# A nanobody against a Paracoccus sigma factor

The target was a sigma factor from Paracoccus sp. CPCC 101403, possibly just one domain of it. The site was a largely helical surface where exposed aromatic side chains lay among charged ones, bordered by loops.

Target sequence: MDESVLACVPGLLKHARGFQLDEERAEDLVATTLTWAIDHVDQFDPRFGIENWLVFITDMLACEVLGKPTPAP

Starting nanobody: QVQLQESGGGLEQAGDSLRLSCAASGLTVSDYSMGWFRQAPGKEREFVAYILYNRDRGYYTNSVKGRFTISRDNAKNTVYLQMNSLKPEDTAVYYCARNYDAPGIFNEEGYDYWGQGTQVTVSS

A model of the two together, with the target as the first chain:
């Protein structure tokens, strides 16, 4: 997790605002996304791309707040 | 019990399009995230595409981005993979699977139910 991740932060914030969140909540979602990514970095596949992976995590986390039950780990 | 059945594979020429179907029974496809994997001869099964359980947004490995589209039809309880601009390197058995564990979307171990696979062959 390095400069490539930090470079994605402005785009992730713009993406998070699309969930109709205020600025504080959008920033919290991005922070949670980055934390989740760090905790699961061993699961990252470079063929997917770091930006796509972070966008996916953001979407997943936003959906869990709003969404249906997920399968148990 | 839960079953996933892929169909729509075949022999195509480079540049052709093909749509794969994954019909589900014993689960509602809108309740689960779903993925497509493929396995070429002599290679490991690799991630292709993923659709999140409550969104119509697809996520793709870089080699198929812009060419493949994952979607679902809740009325038919079916997940699709639209494959445009096919290349010989897309030749593989394609599998659909139900995602079980969010950290593991790129790995087979993150999926608990698999279809039998459908062969796609692309000649130059």
């Amino acid at each position: 997790m390095d400069e490539s991740v930090l470079a994605c932060v402005p785009g992730l914030l713009k993406h998070a605002r699309g969930f109709q969140l205020d600025e504080e909540r959008a920033e919290d979602l991005v922070a949670t996304t980055l934390t989740w990514a760090i905790d699961h970095v061993d699961q990252f596949d470079p063929r997917f791309g770091i930006e796509n992976w972070l966008v996916f995590i953001t979407d997943m986390l936003a959906c869990e707040v709003l969404g249906k039950p997920t399968p148990a780990p | 019990q839960v079953q996933l059945q892929e169909s729509g594979g075949g022999l195509e020429q480079a540049g052709d399009s093909l749509r794969l179907s994954c019909a589900a029974s014993g689960l509602t496809v809108s309740d689960y995230s779903m993925g497509w994997f493929r396995q070429a001869p002599g290679k490991e099964r690799e991630f292709v595409a993923y659709i999140l359980y409550n969104r119509d947004r697809g996520y793709y490995t870089n080699s198929v981005k812009g060419r493949f589209t994952i979607s679902r039809d809740n009325a038919k309880n079916t997940v699709y993979l639209q494959m445009n601009s096919l290349k010989p390197e897309d030749t593989a058995v394609y599998y659909c699977a139900r995602n079980y564990d969010a950290p593991g979307i790129f790995n087979e171990e993150g999926y608990d139910y698999w279809g039998q696979g459908t062969q796609v062959t692309v000649s130059s």

Every structure and binding effect described here was predicted by computation, and none was measured in the laboratory. Residues are numbered sequentially along each chain, not by an antibody scheme.

At the start, the binder's CDR2 loop lay across the target's F56, D59 and C63, while CDR3 reached the target's W36, H40, F48 and W53. The binder's framework joined in, with E46 forming a salt bridge to the target's R47 and F47 resting against the target's F48. Each round added mutations to the working design, the best one up to that point.

## CDR2 and the surface around target F56 and D59

Round 1 changed R to G at position 55 in CDR2 and I to M at position 105 in CDR3. The arginine had touched the target's F19 and C63, and the isoleucine its F56. With both mutations, affinity was predicted to increase, and this became the working design. The glycine only grazed target T70, while the methionine spanned target F48 and F56. Binder L52 also reached F56, though binder Y32 and A102 lost contacts. A flexible sulfur-containing chain suits aromatic rings, but neither mutation can be credited separately.

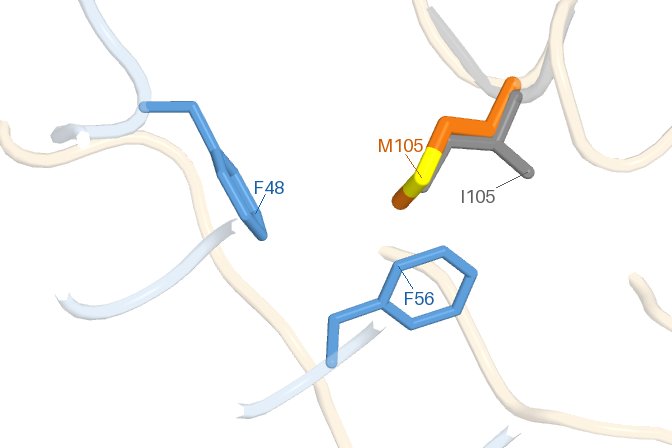
I to M at position 105 beside target F48 and F56, with the old side chain gray, the new one orange and target residues blue. In every panel, a dashed line is a polar contact in that particular model; only those that persist from model to model count as bonds in the text.

Round 2 stayed within CDR2: Y to F at position 53, R to K at position 57 and Y to I at position 59. Binder Y53 had touched target E64, and R57 had formed a salt bridge with target D59. Binder Y59 had hydrogen-bonded to that same aspartate while lying against target F48 and F56. The modelled result was a large loss of binding. No reliable bound arrangement emerged, so I could only suspect position 59, where isoleucine offered neither ring nor hydroxyl.

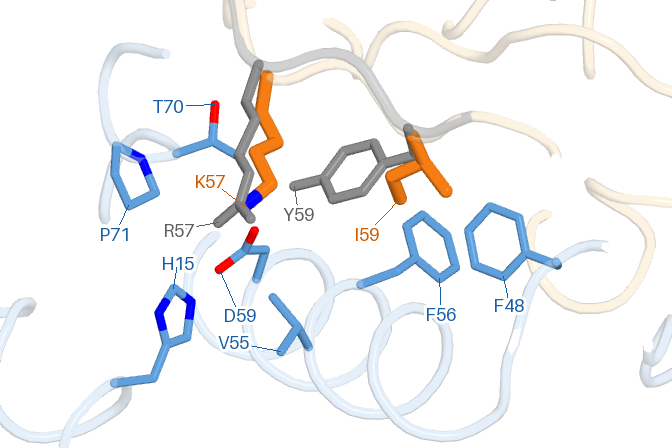
Y to I at position 59 and R to K at position 57, overlaid on the earlier design's pose near target F48, F56 and D59.

Round 3 changed R to G at position 57, removing the side chain paired with target D59. The binder's predicted grip stayed about as it was, and the mutation was not kept. Glycine merely brushed target T70 and P73. Apparently the arginine's salt bridge had been worth little overall, as is common for ion pairs exposed to water.

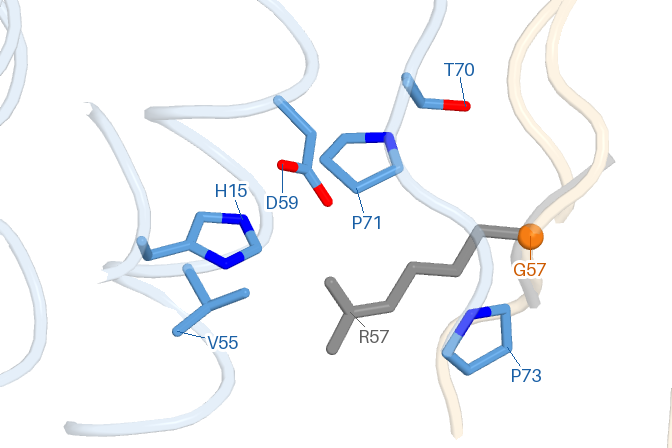
R to G at position 57, with target D59, T70 and P73.

## CDR3 and the neighboring CDR2 contacts

Round 4 altered CDR3 with A to P at position 102, P to L at position 103 and M to L at position 105. The alanine had skimmed target W36 and M60, the proline had rested on W36 and H40, and the methionine on F48 and F56. The model estimated that these mutations diminished binding. The new proline met target M60 and L103 kept its predecessor's partners, but L105 no longer reached target F48, and binder L52 came away from M60. Those losses, or a reshaped loop, may have been responsible.

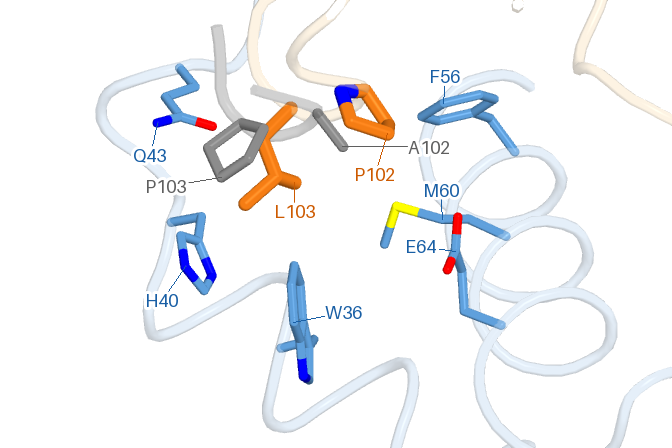
P to L at position 103 and A to P at position 102, near target W36, H40 and M60.

Round 5 combined R to Y at position 57, Y to I at position 59 and A to L at position 102. The first two residues had both engaged target D59, with the tyrosine also covering F48 and F56, while the alanine lay lightly by W36 and M60. This variant was probably a much weaker binder than the working design, and it could not be placed convincingly on the target. It shared isoleucine at position 59 with round 2, which strengthened my suspicion without proving it.

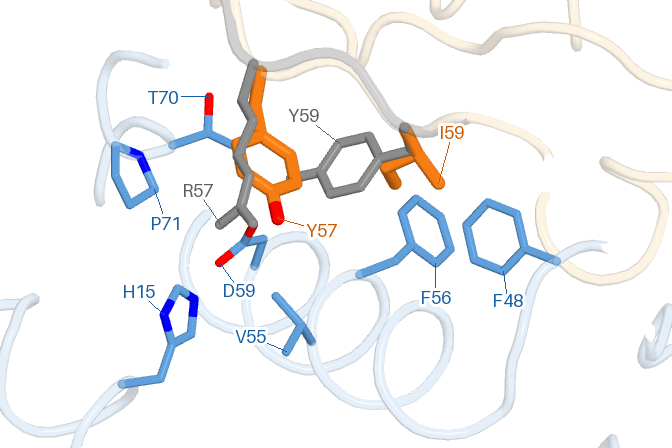
R to Y at position 57 and Y to I at position 59, overlaid on the earlier design's pose by target F48, F56 and D59.

Round 6 made a single mutation, R to K at position 57, where arginine paired with target D59. Computed engagement of the target intensified, and the lysine was carried forward. It formed the same salt bridge, so the contacts did not explain the gain. Since glycine had matched arginine, the slimmer lysine may have supplied the charge at less cost in fit.

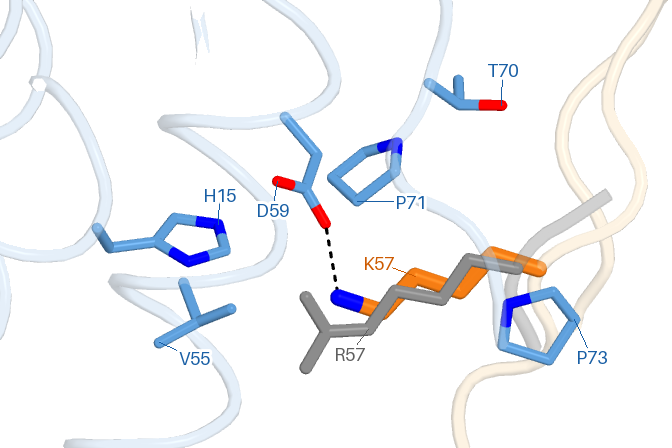
R to K at position 57, with target H15, D59 and P71.

Round 7 changed P to N at position 103, where proline lay against target W36 and H40. Affinity was predicted to decrease. Asparagine kept both partners and hydrogen-bonded to H40, while binder N107 bonded to target Q43 and binder Y53 reached target C63. The added bonds perhaps failed to repay the cost of stripping water from an amide beside an aromatic surface.

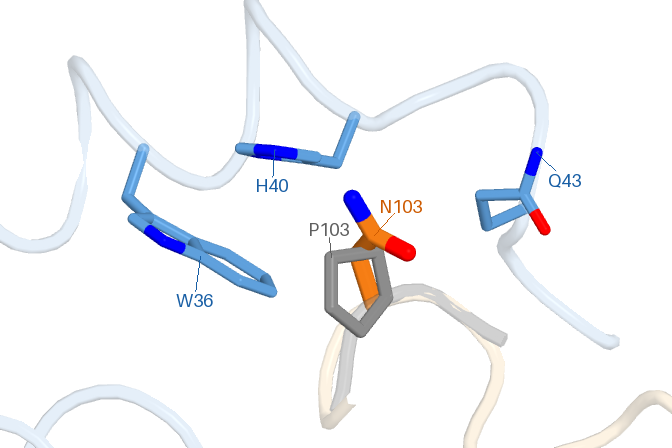
P to N at position 103, with target W36, H40 and Q43.

Round 8 changed F to M at position 106, whose ring sat among the target's F44, D45, F48 and W53. The computed result was essentially no change in binding, and phenylalanine stayed. Methionine met the same residues, and binder L52, Y53 and A102 picked up contacts elsewhere. This pocket seemed to accept a pliable hydrophobic chain in place of a ring.

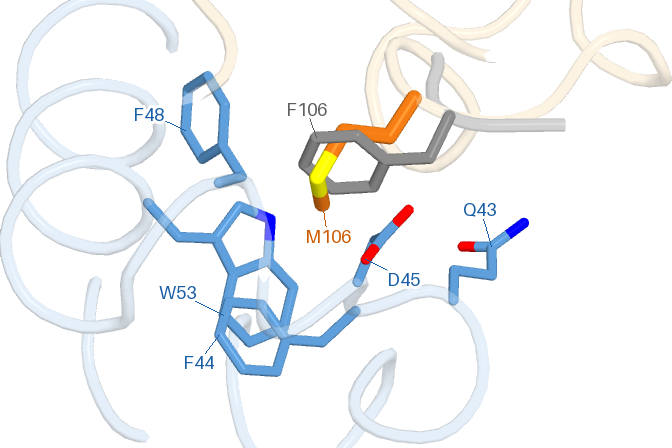
F to M at position 106, among target F44, D45, F48 and W53.

## Around target M60, E64 and W36

Round 9 changed L to F at position 52, a CDR2 residue then touching target F56 and M60. The binder's modelled grip loosened. Phenylalanine kept those neighbors and extended to target D59 and T70, so lost contact was not the explanation. A broad, rigid ring may have fitted awkwardly there.

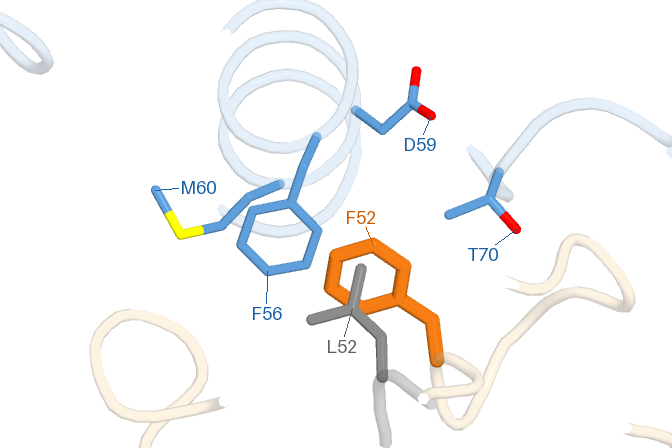
L to F at position 52, with target F56, D59, M60 and T70.

Round 10 brought together Y to R at position 53, A to M at position 102 and P to A at position 103. The tyrosine had leaned on target E64, the alanine had only skirted W36, F56 and M60, and the proline had touched W36 and H40. The model estimated that the combination boosted binding, and all three entered the working design. Binder R53 formed a salt bridge with target E64, M102 reached M60 and E64, and A103 kept the proline's partners. Binder N54 also gained a backbone hydrogen bond to target T70. Charge pairing and fuller hydrophobic contact were both plausible causes, but could not be separated.

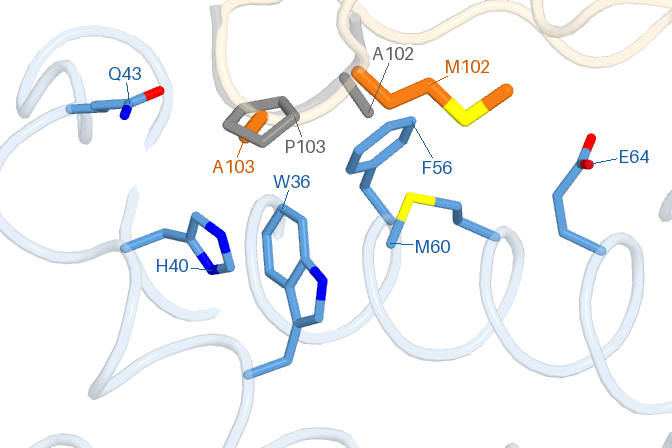
P to A at position 103 and A to M at position 102, with target W36, H40, M60 and E64.

Round 11 changed A to N at position 103 and F to I at position 106. The alanine had faced target W36 and H40, and the phenylalanine had occupied the pocket of F44, D45, F48 and W53. This was probably a far weaker binder than the working design. Asparagine again hydrogen-bonded to target H40, while isoleucine fell short of target W53. Round 7 had already cast doubt on the asparagine, and a short, branched chain at position 106 may have added to the penalty.

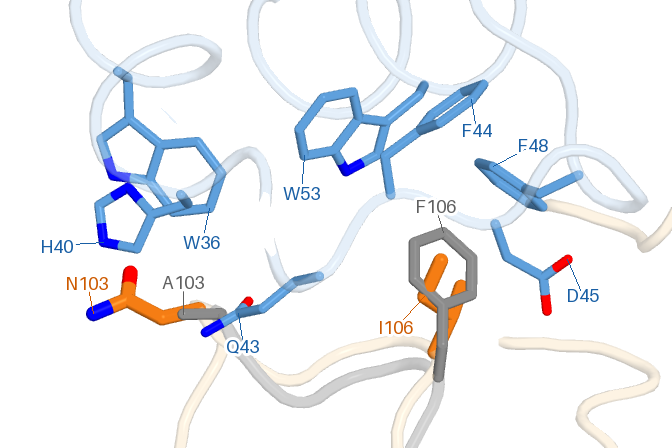
F to I at position 106 and A to N at position 103, near target H40, F48 and W53.

Round 12 changed L to M at position 52, where leucine now touched only target F56. Predicted engagement strengthened, and the methionine was retained. It lay along target F56, D59 and M60. Phenylalanine had reached those residues too, so the advantage probably came from an unbranched chain that could adapt to the surface.

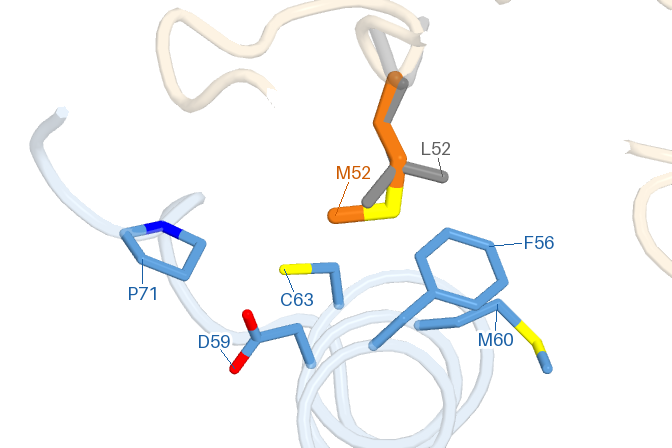
L to M at position 52, with target F56, D59 and M60.

## CDR2 and the target's C-terminal tail

Round 13 introduced Y to L at position 50, G to K at position 55 and K to R at position 57. The tyrosine had rested on target F56 and the glycine had grazed T70, while the lysine paired with D59 and touched P71 and P73. Affinity was expected to fall sharply, and the model found no dependable complex. The mutations removed an aromatic contact, filled the space at position 55 and reversed round 6, any of which could have contributed.

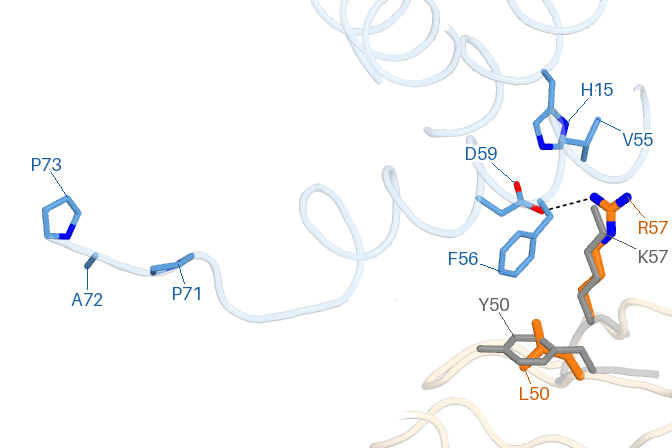
K to R at position 57 and Y to L at position 50, with target F56, D59, P71 and P73.

Round 14 changed G to Y at position 55, Y to K at position 59 and F to I at position 106. The glycine had been close to target T70, the tyrosine had engaged F48, F56 and D59, and the phenylalanine had filled the pocket by target W53. The predicted result was a severe loss of binding, with no trustworthy placement on the target. Two aromatic contacts had been replaced at once, and their separate costs remained unknown.

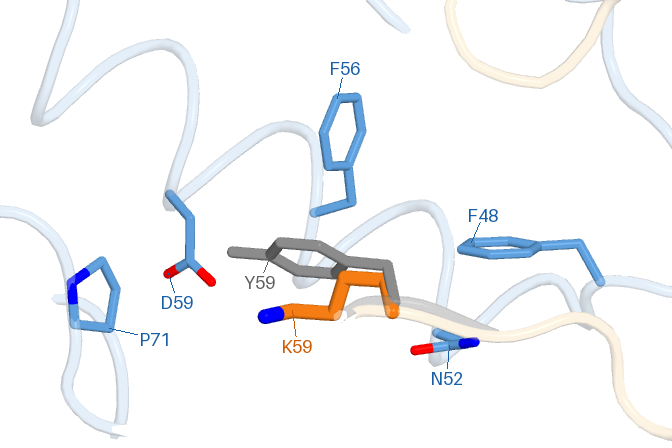
Y to K at position 59, overlaid on the earlier design's pose beside target F48, F56 and D59.

Round 15 changed G to D at position 55, beside target T70, and D to S at position 56, which had touched target P73. The binder's computed hold slackened. The new aspartate hydrogen-bonded to T70, but the serine found no lasting partner. Binder N54 lost its backbone bond to T70, and binder K57 shifted from target P71 to T70. Replacing glycine may have disturbed the turn, although the serine could also have been the cause.

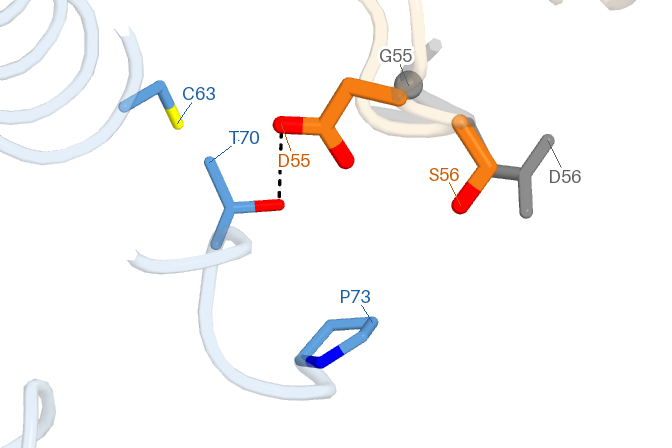
G to D at position 55 and D to S at position 56, with target C63, T70 and P73.

Round 16 changed D to E at position 56, the contact with target P73. The model estimated that binding hardly changed, so aspartate remained. Glutamate touched the same proline, suggesting that this edge of the interface had room for a longer acidic chain but little to offer it.

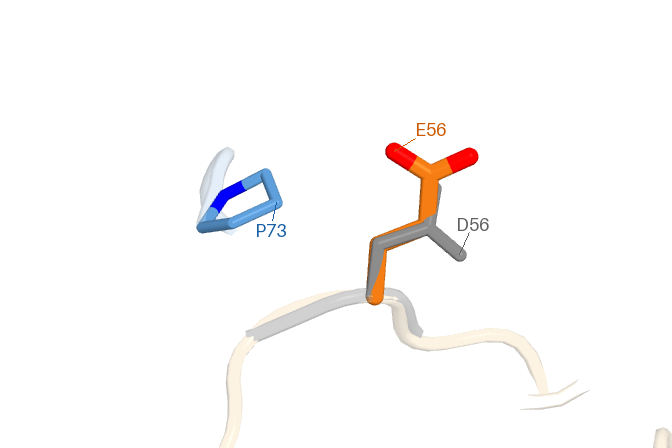
D to E at position 56, next to target P73.

## The aromatic patch and its rim

Round 17 changed R to Y at position 53, D to Y at position 56 and Y to H at position 59. These residues had supplied, respectively, the salt bridge to target E64, the contact with P73, and the ring that lay on F48 and F56 while bonding to D59. The variant was probably much weaker than the working design. Binder Y53 hydrogen-bonded to target E64 and touched C63, and Y56 made a backbone bond to T70. Histidine kept the aromatic partners but lost target D59. Binder N54, K57 and A103 also lost their contacts with target T70, P71 and H40, respectively, hinting at a wider shift.

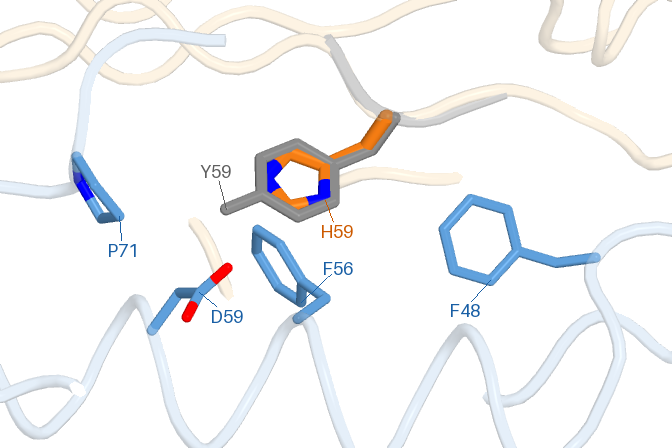
Y to H at position 59, with target F48, F56 and D59.

Round 18 changed R to W at position 53, Y to W at position 59 and F to W at position 106. The old residues had engaged, in turn, target E64, the F48–F56–D59 surface and the pocket by target W53. Modelled engagement waned steeply. The tryptophan at position 53 touched target C63 with no salt bridge, and the one at 59 made no hydrogen bond to target D59. The one at 106 bonded to the backbone of target Q43 but left F48. Binder N54, K57 and A103 lost the same contacts as in round 17. The larger rings probably could not replace the polar pairings or preserve the fit.

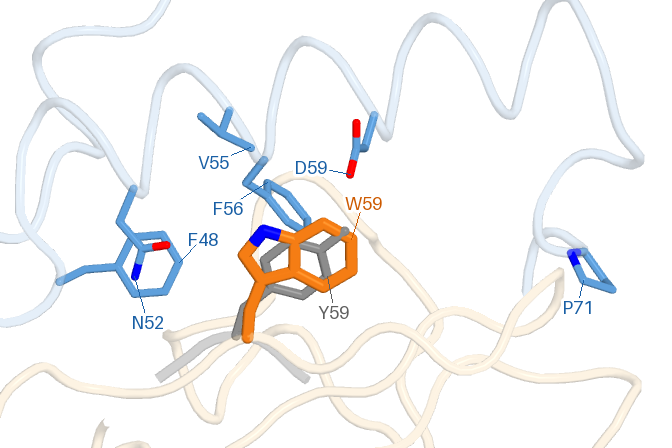
Y to W at position 59, with target F48, F56 and D59.

Round 19 changed N to G at position 54, A to L at position 103 and M to K at position 105. The asparagine had made the backbone bond to target T70, the alanine had met W36 and H40, and the methionine had covered F48 and F56. Affinity was predicted to drop heavily, and the bound arrangement was too uncertain to interpret. A charge on the aromatic patch was a plausible culprit, as was crowding at position 103.

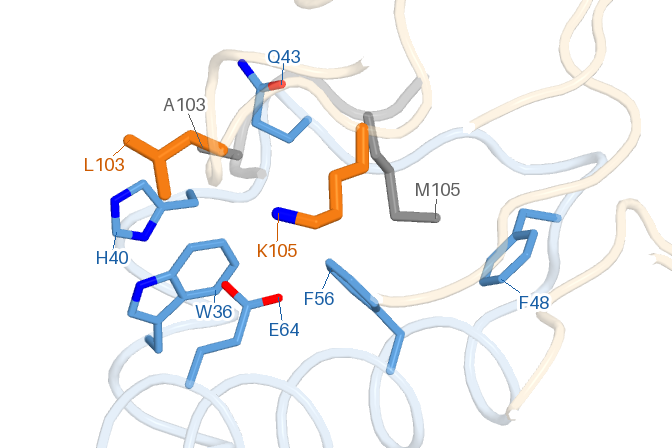
A to L at position 103 and M to K at position 105, near target W36, H40, F48 and F56.

## What the target wanted

The best design overall came from round 12. It was predicted to bind far better than the starting nanobody, with a confidently modelled interface. It carried M52, R53, G55 and K57 in CDR2, and M102, A103 and M105 in CDR3.

Final nanobody: QVQLQESGGGLEQAGDSLRLSCAASGLTVSDYSMGWFRQAPGKEREFVAYIMRNGDKGYYTNSVKGRFTISRDNAKNTVYLQMNSLKPEDTAVYYCARNYDMAGMFNEEGYDYWGQGTQVTVSS

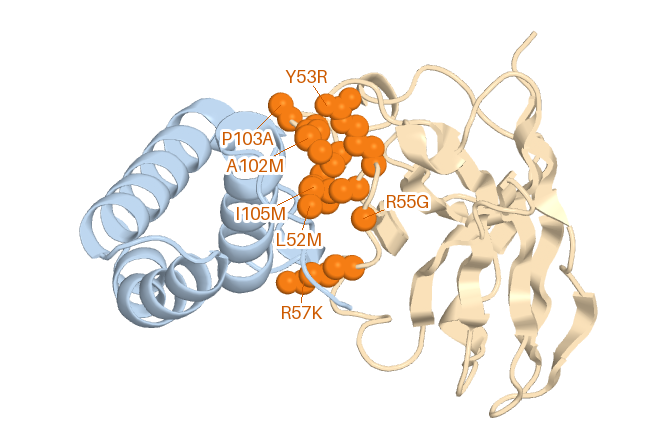
The whole final complex, with the target pale blue, the binder pale orange and side chains that differ from the start as orange spheres.

The predictions favored hydrophobic cover for the target's F48, F56 and M60, provided by binder F47, Y50 and Y59 and the methionines at positions 52, 102 and 105. Of those methionines, only M52 was tested alone. The pocket by target W53 accepted phenylalanine or methionine at binder position 106, while target W36 and H40 seemed to prefer a small nonpolar residue at position 103.

Around that core, the favored design paired binder K57 with target D59 and binder R53 with target E64. It kept glycine at position 55 and the untested framework contacts from E46, T61 and N62 to target R47. Position 56 tolerated either acidic residue.

The predictions argued against phenylalanine at position 52, asparagine at 103, and giving up the tyrosine at 59, whose ring and hydroxyl served the target's aromatics and aspartate together. Every variant lacking that tyrosine scored far worse, though each carried other mutations too. On this modelled surface, side chains that fitted the existing shape appeared to matter more than extra bulk or additional hydrogen bonds.